# Substitutions in a minibinder for the TRAF5 MATH domain

A loop serine, touched by both the first and fourth helices of the starting binder, marks this site on the MATH domain of human TNF receptor-associated factor 5 (TRAF5). All structures and binding changes here come from computational prediction, not laboratory measurement.

Target sequence: NGKLIWKVTDYKMKKREAVDGHTVSIFSQSFYTSRCGYRLCARAYLNGDGSGRGSHLSLYFVVMRGEFDSLLQWPFRQRVTLMLLDQSGKKNIMETFKPDPNSSSFKRPDGEMNIASGCPRFVAHSVLENAKNAYIKDDTLFLKVAV

Starting minibinder, 94 residues: SKFVDAFIKFLEKMLTRDMLVVYKKNEKEIKKLIKDFDKSGASVKDGFKLLDKIYDIVDPDGLFKKDAKFIKKTFKKALGKNGKGKASFIKAYS

Here is the predicted structure of the unmutated complex.
Amino acid sequence: NGKLIWKVTDYKMKKREAVDGHTVSIFSQSFYTSRCGYRLCARAYLNGDGSGRGSHLSLYFVVMRGEFDSLLQWPFRQRVTLMLLDQSGKKNIMETFKPDPNSSSFKRPDGEMNIASGCPRFVAHSVLENAKNAYIKDDTLFLKVAV
Amino acid sequence: SKFVDAFIKFLEKMLTRDMLVVYKKNEKEIKKLIKDFDKSGASVKDGFKLLDKIYDIVDPDGLFKKDAKFIKKTFKKALGKNGKGKASFIKAYS
Repeated sequence: NGKLIWKVTDYKMKKREAVDGHTVSIFSQSFYTSRCGYRLCARAYLNGDGSGRGSHLSLYFVVMRGEFDSLLQWPFRQRVTLMLLDQSGKKNIMETFKPDPNSSSFKRPDGEMNIASGCPRFVAHSVLENAKNAYIKDDTLFLKVAV
Repeated sequence: SKFVDAFIKFLEKMLTRDMLVVYKKNEKEIKKLIKDFDKSGASVKDGFKLLDKIYDIVDPDGLFKKDAKFIKKTFKKALGKNGKGKASFIKAYS
């Protein structure tokens, strides 16, 4: 209902595939912001993108072509929060974005996906992979997109 | 020159995959800006202006303005304050 919790299993293998360059990024399933809302998904670079490459997980969201676009207001203006969930329930990592109405990333899509927006340096590997933290448990982490 | 090559390597490390696609399409213009910066003495202030111009080209929608600030700080640290200049930067990114 305006949020996606993205379960990312097999972290070690997927991280290795990103480091090797075989699968540099992964996409979540799409979701709608409401019953008849905007269609979004998330994109993650487990070994980072841009300034985060090699040191961070990069996390982005994407406005996608959706079934109800002709009935919606454009550009997309809703606040988006990107999160890494703490599996001990203590401290989630989060960043919130207010879309720039002048950005083409938030226009009504004219293809399957707009350009991704988000955080190249969302969480450092040293924090994400720290054994004292509970972001990864049983080789699994949870990312969240909330609108 | 060695400084121009180092600056290009710096950009290749710092720009996102999508930005590098745009960089490649505009490579001649961006390299000219870098060469002019090199010739002008490569001050921190002029480097910030150069990075702003490059970001106007590779991120015209301004999606990564917060990251651009981080990249400026990284550039400043690599270039060093007063008297280190190009040699320090070349060592960092050669």

That serine is target Ser51, in a loop with Asp49, Gly50 and Arg53. The binder also reaches target Pro120, Arg121 and a run of serines from Ser103 to Ser105. Every substitution is in the binder, and each trial is compared with the baseline, the best design so far.

## Aspartate 67 to tyrosine, phenylalanine 70 to aspartate

Problem: What happens when an acid and an aromatic ring trade places on helix 4?

Solution: Predicted binding is far weaker. Binder Asp67 normally hydrogen-bonds to target Ser51 and forms a salt bridge with Arg121, while binder Phe70 rests against both. The variant cannot be placed reliably, and either substitution could be responsible.

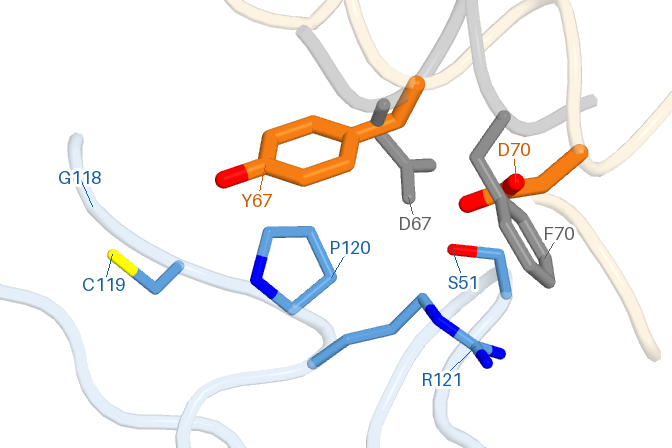
Aspartate 67 to tyrosine and phenylalanine 70 to aspartate, old side chains gray and new ones orange, with target Ser51, Pro120 and Arg121 in blue. Only one of the repeated predictions is pictured each time, with dashes for its possible hydrogen bonds; the discussion ignores those that don't recur across predictions.

## Threonine 16 to glutamate, phenylalanine 64 to tyrosine

Problem: How do an added charge and an added hydroxyl fare in the binder's loops?

Solution: Computed binding probably goes down. Binder Thr16 lies against target Asp49 and Gly50, whereas glutamate finds no lasting partner. The binder also docks differently, with position 64 leaving target Pro120 for target Lys14, Glu17, Thr23 and Ile26 and hydrogen-bonding to that glutamate. This shift obscures each substitution's effect.

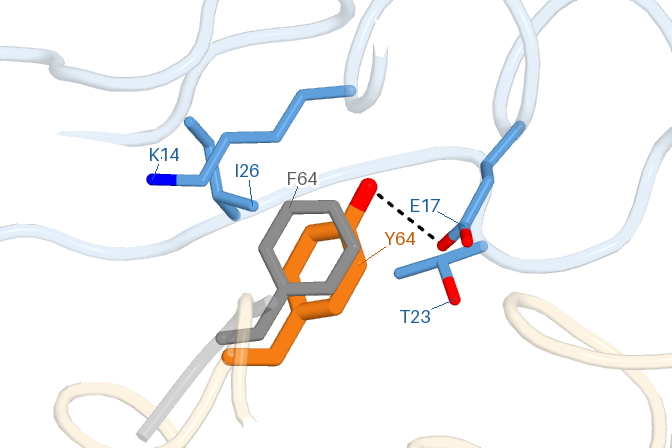
Phenylalanine 64 to tyrosine, with the old binder overlaid on the new pose beside target Lys14, Glu17, Thr23 and Ile26.

## Arginine 17 to glutamate, phenylalanine 70 to tyrosine

Problem: What follows from reversing a charge on helix 2 and adding a hydroxyl on helix 4?

Solution: Predicted binding is improved, and both substitutions enter the baseline. Binder Glu17 keeps the arginine's backbone hydrogen bond to target Asp49, adds a salt bridge with target Arg43, and both touches and hydrogen-bonds to target Tyr45. Binder Tyr70 covers target Ser51 and Arg121 as phenylalanine does. Pairing an acid with the target's positive charge is a plausible explanation, though neither substitution is isolated.

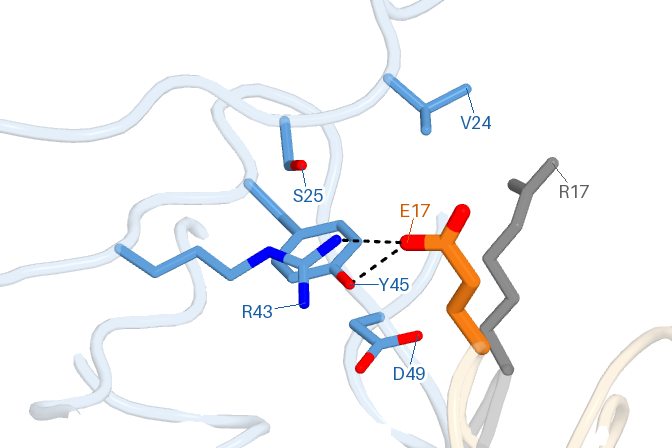
Arginine 17 to glutamate, with target Arg43, Tyr45 and Asp49.

## Lysine 13 to serine, aspartate 61 to asparagine

Problem: What if helix 1 and a binder loop each lose a charge?

Solution: Predicted binding is essentially unchanged, so the baseline stays. The backbone hydrogen bond from binder position 13 to target Arg53 fades to a glancing contact. Binder Asn61 still touches target Ser103 and bonds to Ser104, but lacks the aspartate's bond to the Ser104 backbone.

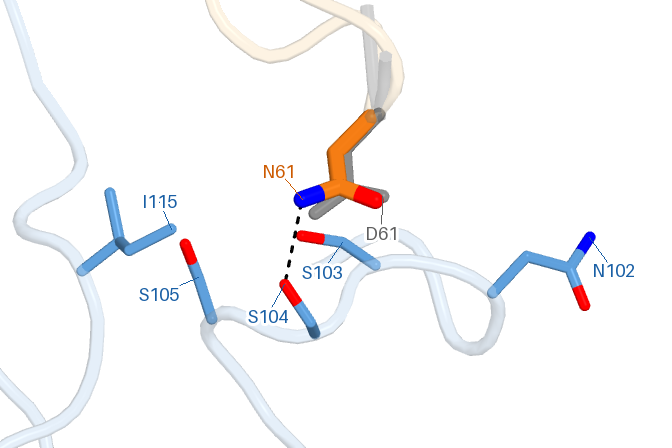
Aspartate 61 to asparagine, with target Ser103, Ser104 and Ser105.

## Methionine 14 to glutamate, aspartate 61 to asparagine

Problem: How does the same loop amide fare alongside a new acid on helix 1?

Solution: Computed binding holds about level, and neither substitution is kept. Binder Glu14 preserves the backbone-to-backbone hydrogen bond with target Ser51, a link that does not directly use the side chain. Binder Asn61 retains only its bond to the target Ser104 side chain, and binder Tyr70 slips off Ser51.

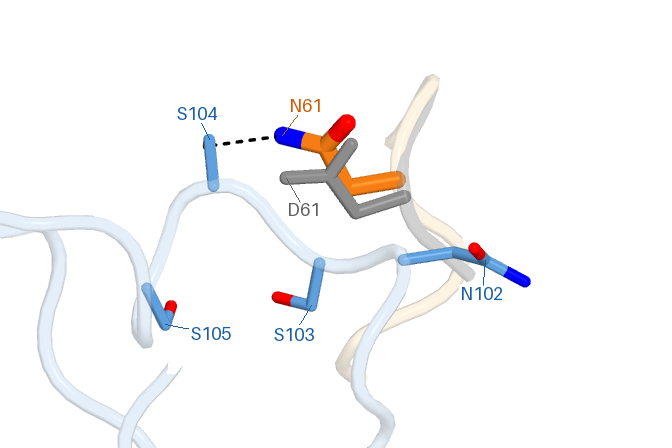
Aspartate 61 to asparagine, beside target Asn102 through Ser105.

## Glutamate 12 to tyrosine, lysine 13 to tryptophan

Problem: What do aromatic rings do in place of charged neighbours on helix 1?

Solution: The modelled interaction gets slightly weaker. In the baseline, the backbones of binder Glu12, Lys13 and Leu15 hydrogen-bond to target Arg53. Those bonds disappear, leaving tryptophan leaning on the arginine and tyrosine grazing it. Ring packing may be an incomplete replacement for backbone oxygens around this positive side chain.

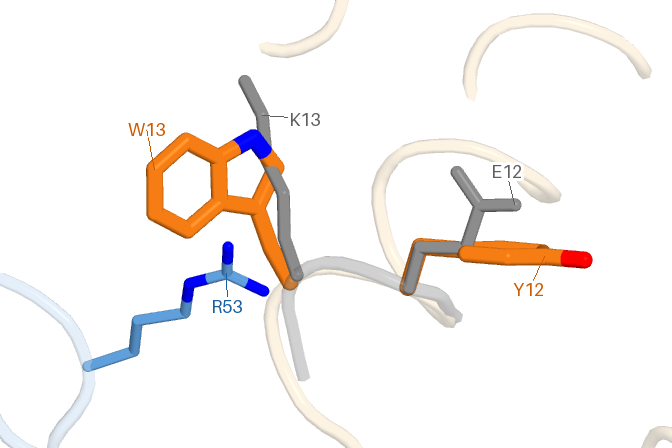
Glutamate 12 to tyrosine and lysine 13 to tryptophan, with target Arg53.

## Methionine 14 to threonine, tyrosine 70 to tryptophan

Problem: What comes of a shorter side chain on helix 1 and a larger ring on helix 4?

Solution: Predicted binding is stronger, making this the baseline. Binder Thr14 only brushes target Gly50, Ser51 and Arg53, without the methionine's backbone bond to Ser51. Binder Trp70 keeps the ring against target Ser51 and Arg121, while binder Asp67 gains a hydrogen bond to the Ser51 backbone. The binder may sit more favorably on this target loop.

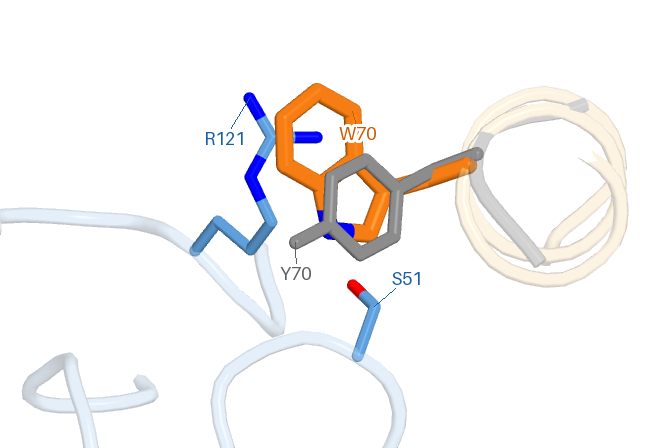
Tyrosine 70 to tryptophan, with target Ser51 and Arg121.

## Threonine 14 to phenylalanine, tryptophan 70 to phenylalanine

Problem: How does phenylalanine serve at both of these helical positions?

Solution: The modelled interaction stays about the same, and the baseline stands. Binder Phe14 touches target Ser51 and restores the backbone bond to it, while binder Phe70 keeps the tryptophan's partners. Binder Asp67 and Ile71 stop packing against Ser51, so gains and losses may cancel.

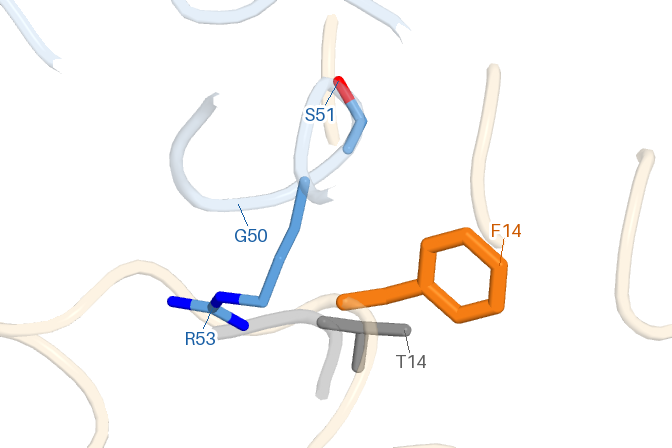
Threonine 14 to phenylalanine, with target Gly50, Ser51 and Arg53.

## Threonine 14 to phenylalanine

Problem: What does this helix 1 substitution do alone?

Solution: Predicted binding is about unchanged, so threonine stays. The ring settles against target Ser51, but binder Asp61, Phe64 and Ile71 lose their packing with target Ser103, Tyr60 and Ser51, respectively. Together with the previous trial, this suggests that phenylalanine and tryptophan serve similarly at binder position 70.

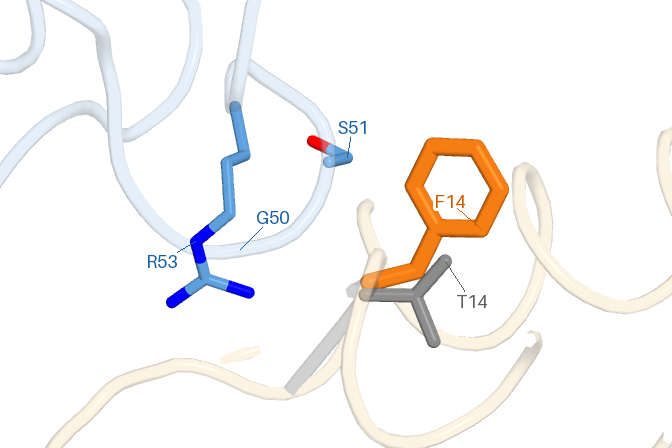
Threonine 14 to phenylalanine, beside target Gly50, Ser51 and Arg53.

## Aspartate 61 to asparagine, tryptophan 70 to tyrosine

Problem: What if the loop acid becomes neutral while helix 4 regains tyrosine?

Solution: Computed binding goes down slightly. Binder Asn61 again lacks the bond to the target Ser104 backbone. The smaller ring of binder Tyr70 reaches target Arg121 but no longer Ser51. This trial alone cannot separate the two losses.

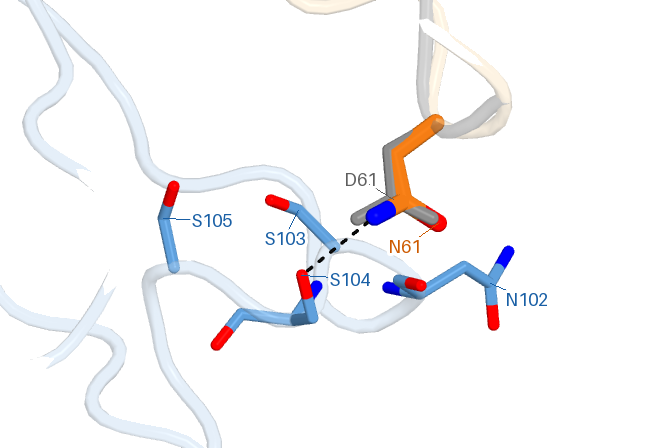
Aspartate 61 to asparagine, near target Ser103 and Ser104.

## Leucine 63 to phenylalanine, aspartate 67 to threonine

Problem: How does the binder respond to a bulkier loop residue and a neutral one on helix 4?

Solution: Predicted binding is greatly reduced, with no dependable placement on the target. In the baseline, binder Leu63 skims target residues including Phe106 and Ala116, while binder Asp67 bonds to the side chain and backbone of target Ser51 and touches Pro120. Threonine may fail to reproduce those bonds, or the new ring may crowd the surface.

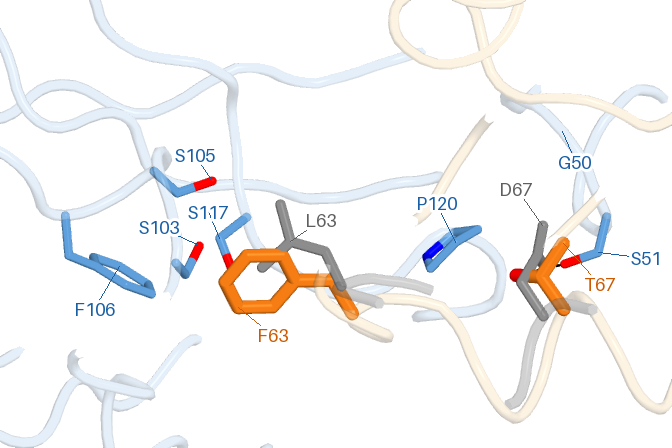
Leucine 63 to phenylalanine and aspartate 67 to threonine, with target Ser51, Phe106 and Pro120.

## Tryptophan 70 to tyrosine

Problem: What happens when tyrosine returns to helix 4 by itself?

Solution: The modelled interaction gets slightly stronger, and tyrosine joins the baseline. It keeps the tryptophan's contact with target Arg121 and loses that with Ser51, which does not explain the gain. By comparison, binder Thr14 appears responsible for the earlier improvement alongside tryptophan, and binder Asn61 for the slight decline alongside tyrosine.

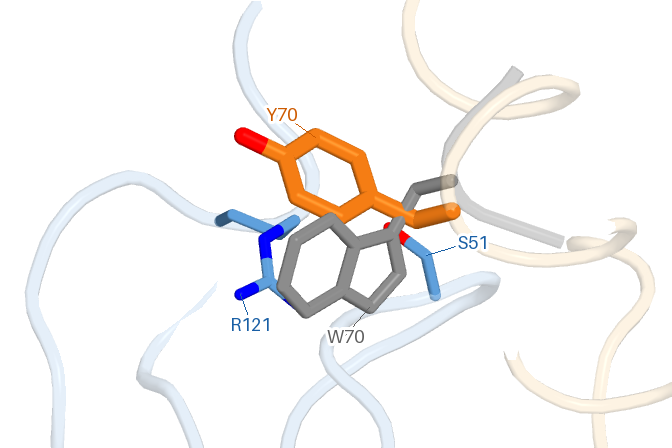
Tryptophan 70 to tyrosine, with target Ser51 and Arg121.

## Leucine 63 to alanine, phenylalanine 64 to tyrosine

Problem: What results from trimming one loop residue and giving its neighbour a hydroxyl?

Solution: Computed binding barely moves, and neither substitution is kept. Binder Ala63 loses the leucine's faint contacts, while binder Tyr64 lies against target Tyr60 and Pro120 just as phenylalanine does. Binder Asp67 gives up its bond to the target Ser51 backbone without an evident net cost.

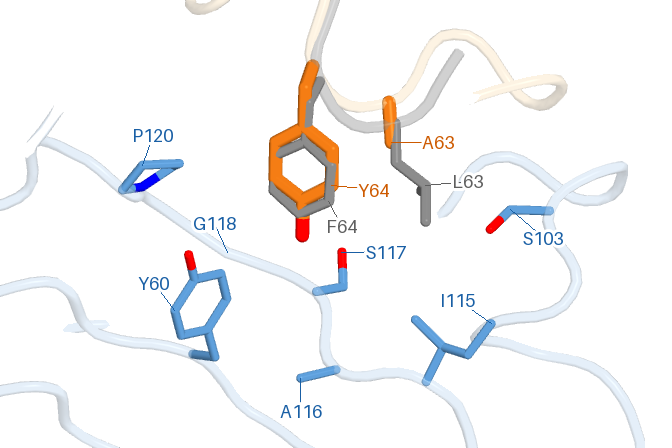
Leucine 63 to alanine and phenylalanine 64 to tyrosine, with target Tyr60, Ala116 and Pro120.

## Phenylalanine 64 to tyrosine

Problem: How does that loop hydroxyl fare with binder Leu63 still present?

Solution: Predicted binding is weaker. The ring still meets target Tyr60 and Pro120 and adds a hydrogen bond to the target Ala116 backbone, while binder Tyr70 gains one to target Arg121. These contacts do not account for the decline. Perhaps the hydroxyl is easier to accommodate beside a small alanine, as in the previous trial.

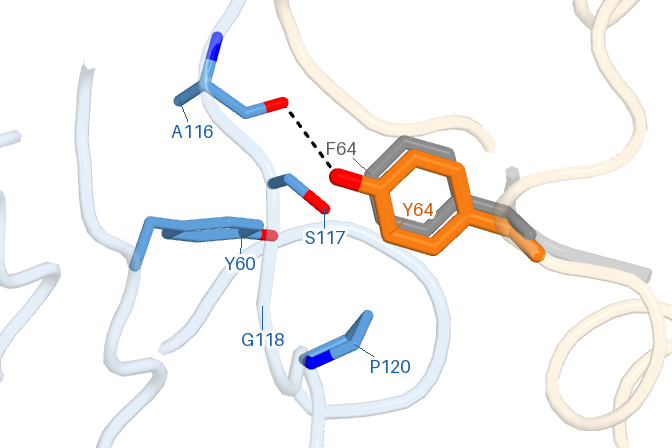
Phenylalanine 64 to tyrosine, with target Tyr60, Ala116 and Pro120.

## Tyrosine 70 to alanine

Problem: What if the helix 4 ring gives way to a methyl group?

Solution: Computed binding goes down. Binder Ala70 loses the contact with target Arg121 and scarcely reaches Ser51, and binder Asp18 comes away from target Ile115. A ring probably offers the arginine a broad packing surface that alanine cannot supply.

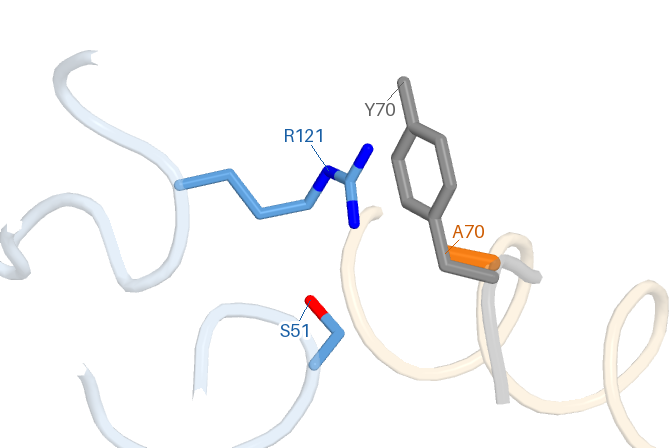
Tyrosine 70 to alanine, with target Ser51 and Arg121.

## Aspartate 18 to methionine

Problem: How does a hydrophobic side chain compare with an acid on helix 2?

Solution: The modelled interaction gets weaker. Both residues touch target Ile115, so the contacts leave the result unexplained. The aspartate's charge may suit nearby target Arg43, although no salt bridge appears between them.

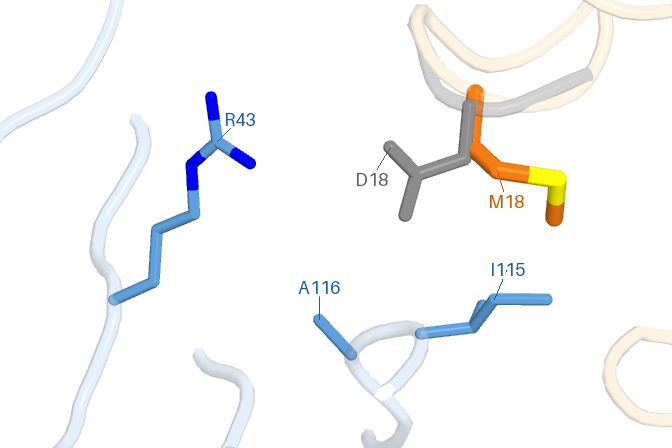
Aspartate 18 to methionine, with target Arg43, Ile115 and Ala116.

## Aspartate 61 to asparagine, phenylalanine 64 to tyrosine

Problem: What do these two loop substitutions do together?

Solution: Predicted binding is sharply reduced. Binder Asn61 loses the bond to the target Ser104 backbone, and binder Tyr64 bonds to the target Ala116 backbone and keeps Pro120 but leaves Tyr60. Binder Asp67 also loses its hold on target Pro120 and the Ser51 backbone. The drop exceeds that for tyrosine alone, suggesting that asparagine compounds the disturbance.

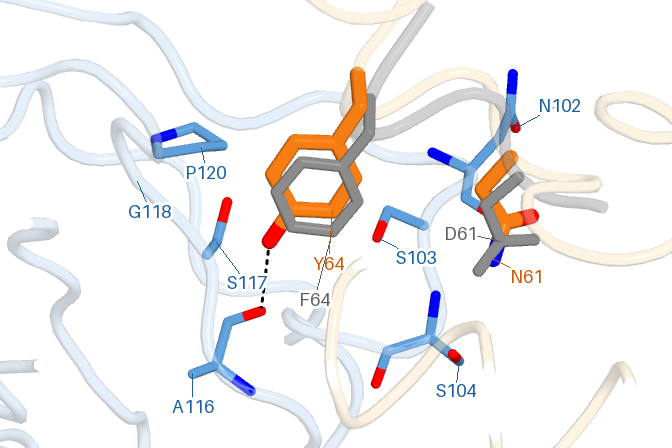
Aspartate 61 to asparagine and phenylalanine 64 to tyrosine, with target Ser104, Ala116 and Pro120.

## Glutamate 12 to lysine, aspartate 61 to asparagine

Problem: What follows when a charge reversal on helix 1 accompanies the loop amide?

Solution: Computed binding goes down. Binder Lys12 keeps the backbone bond to target Arg53, and binder Tyr70 gains a bond to target Arg121, but binder Asn61 misses the target Ser104 backbone. That loss, or repulsion between lysine and Arg53, could be the cause.

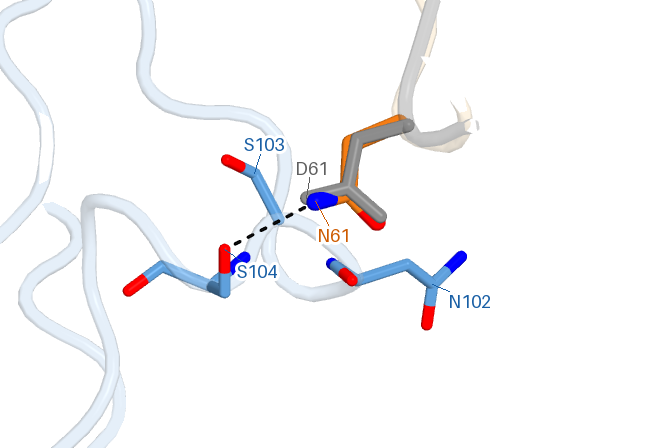
Aspartate 61 to asparagine, with target Asn102, Ser103 and Ser104.

## Lysine 13 to tryptophan, aspartate 67 to leucine

Problem: How do hydrophobic residues fare in place of charges on helices 1 and 4?

Solution: The modelled interaction gets much weaker, and no trustworthy arrangement emerges. In the baseline, binder Lys13 bonds through its backbone to target Arg53, and binder Asp67 bonds to target Ser51 as a leucine side chain cannot. Since the earlier pair containing this tryptophan costs little, leucine is the likelier cause, though it is not tested alone.

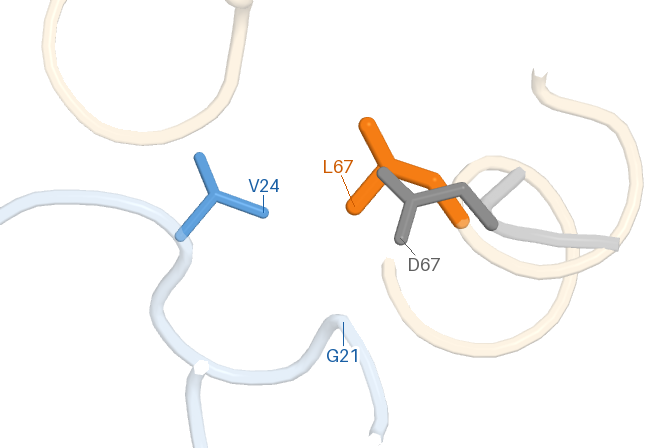
Aspartate 67 to leucine, with the old binder overlaid on the new pose near target Gly21 and Val24.

## What this target wants from a binder

The best design carries methionine 14 to threonine, arginine 17 to glutamate and phenylalanine 70 to tyrosine. Its predicted binding is far stronger than the starting design's, with moderate confidence in the modelled interface.

Final sequence: SKFVDAFIKFLEKTLTEDMLVVYKKNEKEIKKLIKDFDKSGASVKDGFKLLDKIYDIVDPDGLFKKDAKYIKKTFKKALGKNGKGKASFIKAYS

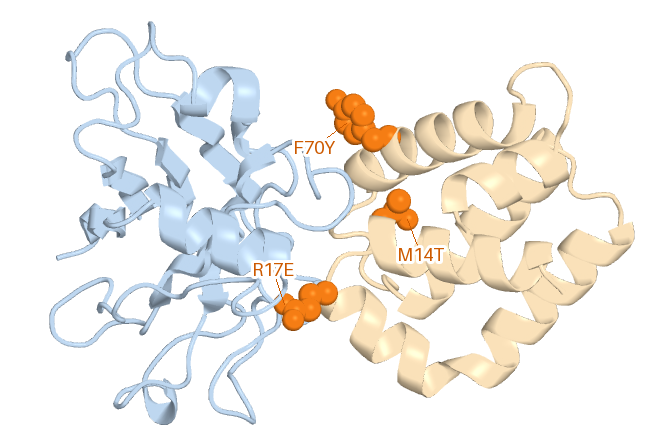
The final complex, with the target pale blue, the binder pale orange and side chains that differ from the start as orange spheres.

The predictions favor well-placed acids on the binder: Glu17 facing target Arg43 and Tyr45, Asp18 beside target Ile115, Asp61 at target Ser104, and Asp67 at target Ser51. They also favor aromatic packing, with binder Phe64 against target Tyr60 and Pro120, and a ring at binder position 70, narrowly tyrosine over tryptophan, against target Arg121. Around the end of helix 1, the binder's backbone holds target Arg53 and its Thr16 covers target Asp49 and Gly50. Threonine is preferred to methionine at binder position 14 despite making little contact.

The predictions argue against replacing binder Asp67, since every such variant fares far worse, although each carries a second substitution. They also disfavor alanine at binder position 70, methionine at 18, and tyrosine at 64 while leucine occupies 63. Asparagine at 61 is tolerated in some combinations and appears costly in others. An extra hydrogen bond alone does not ensure stronger predicted binding at this site.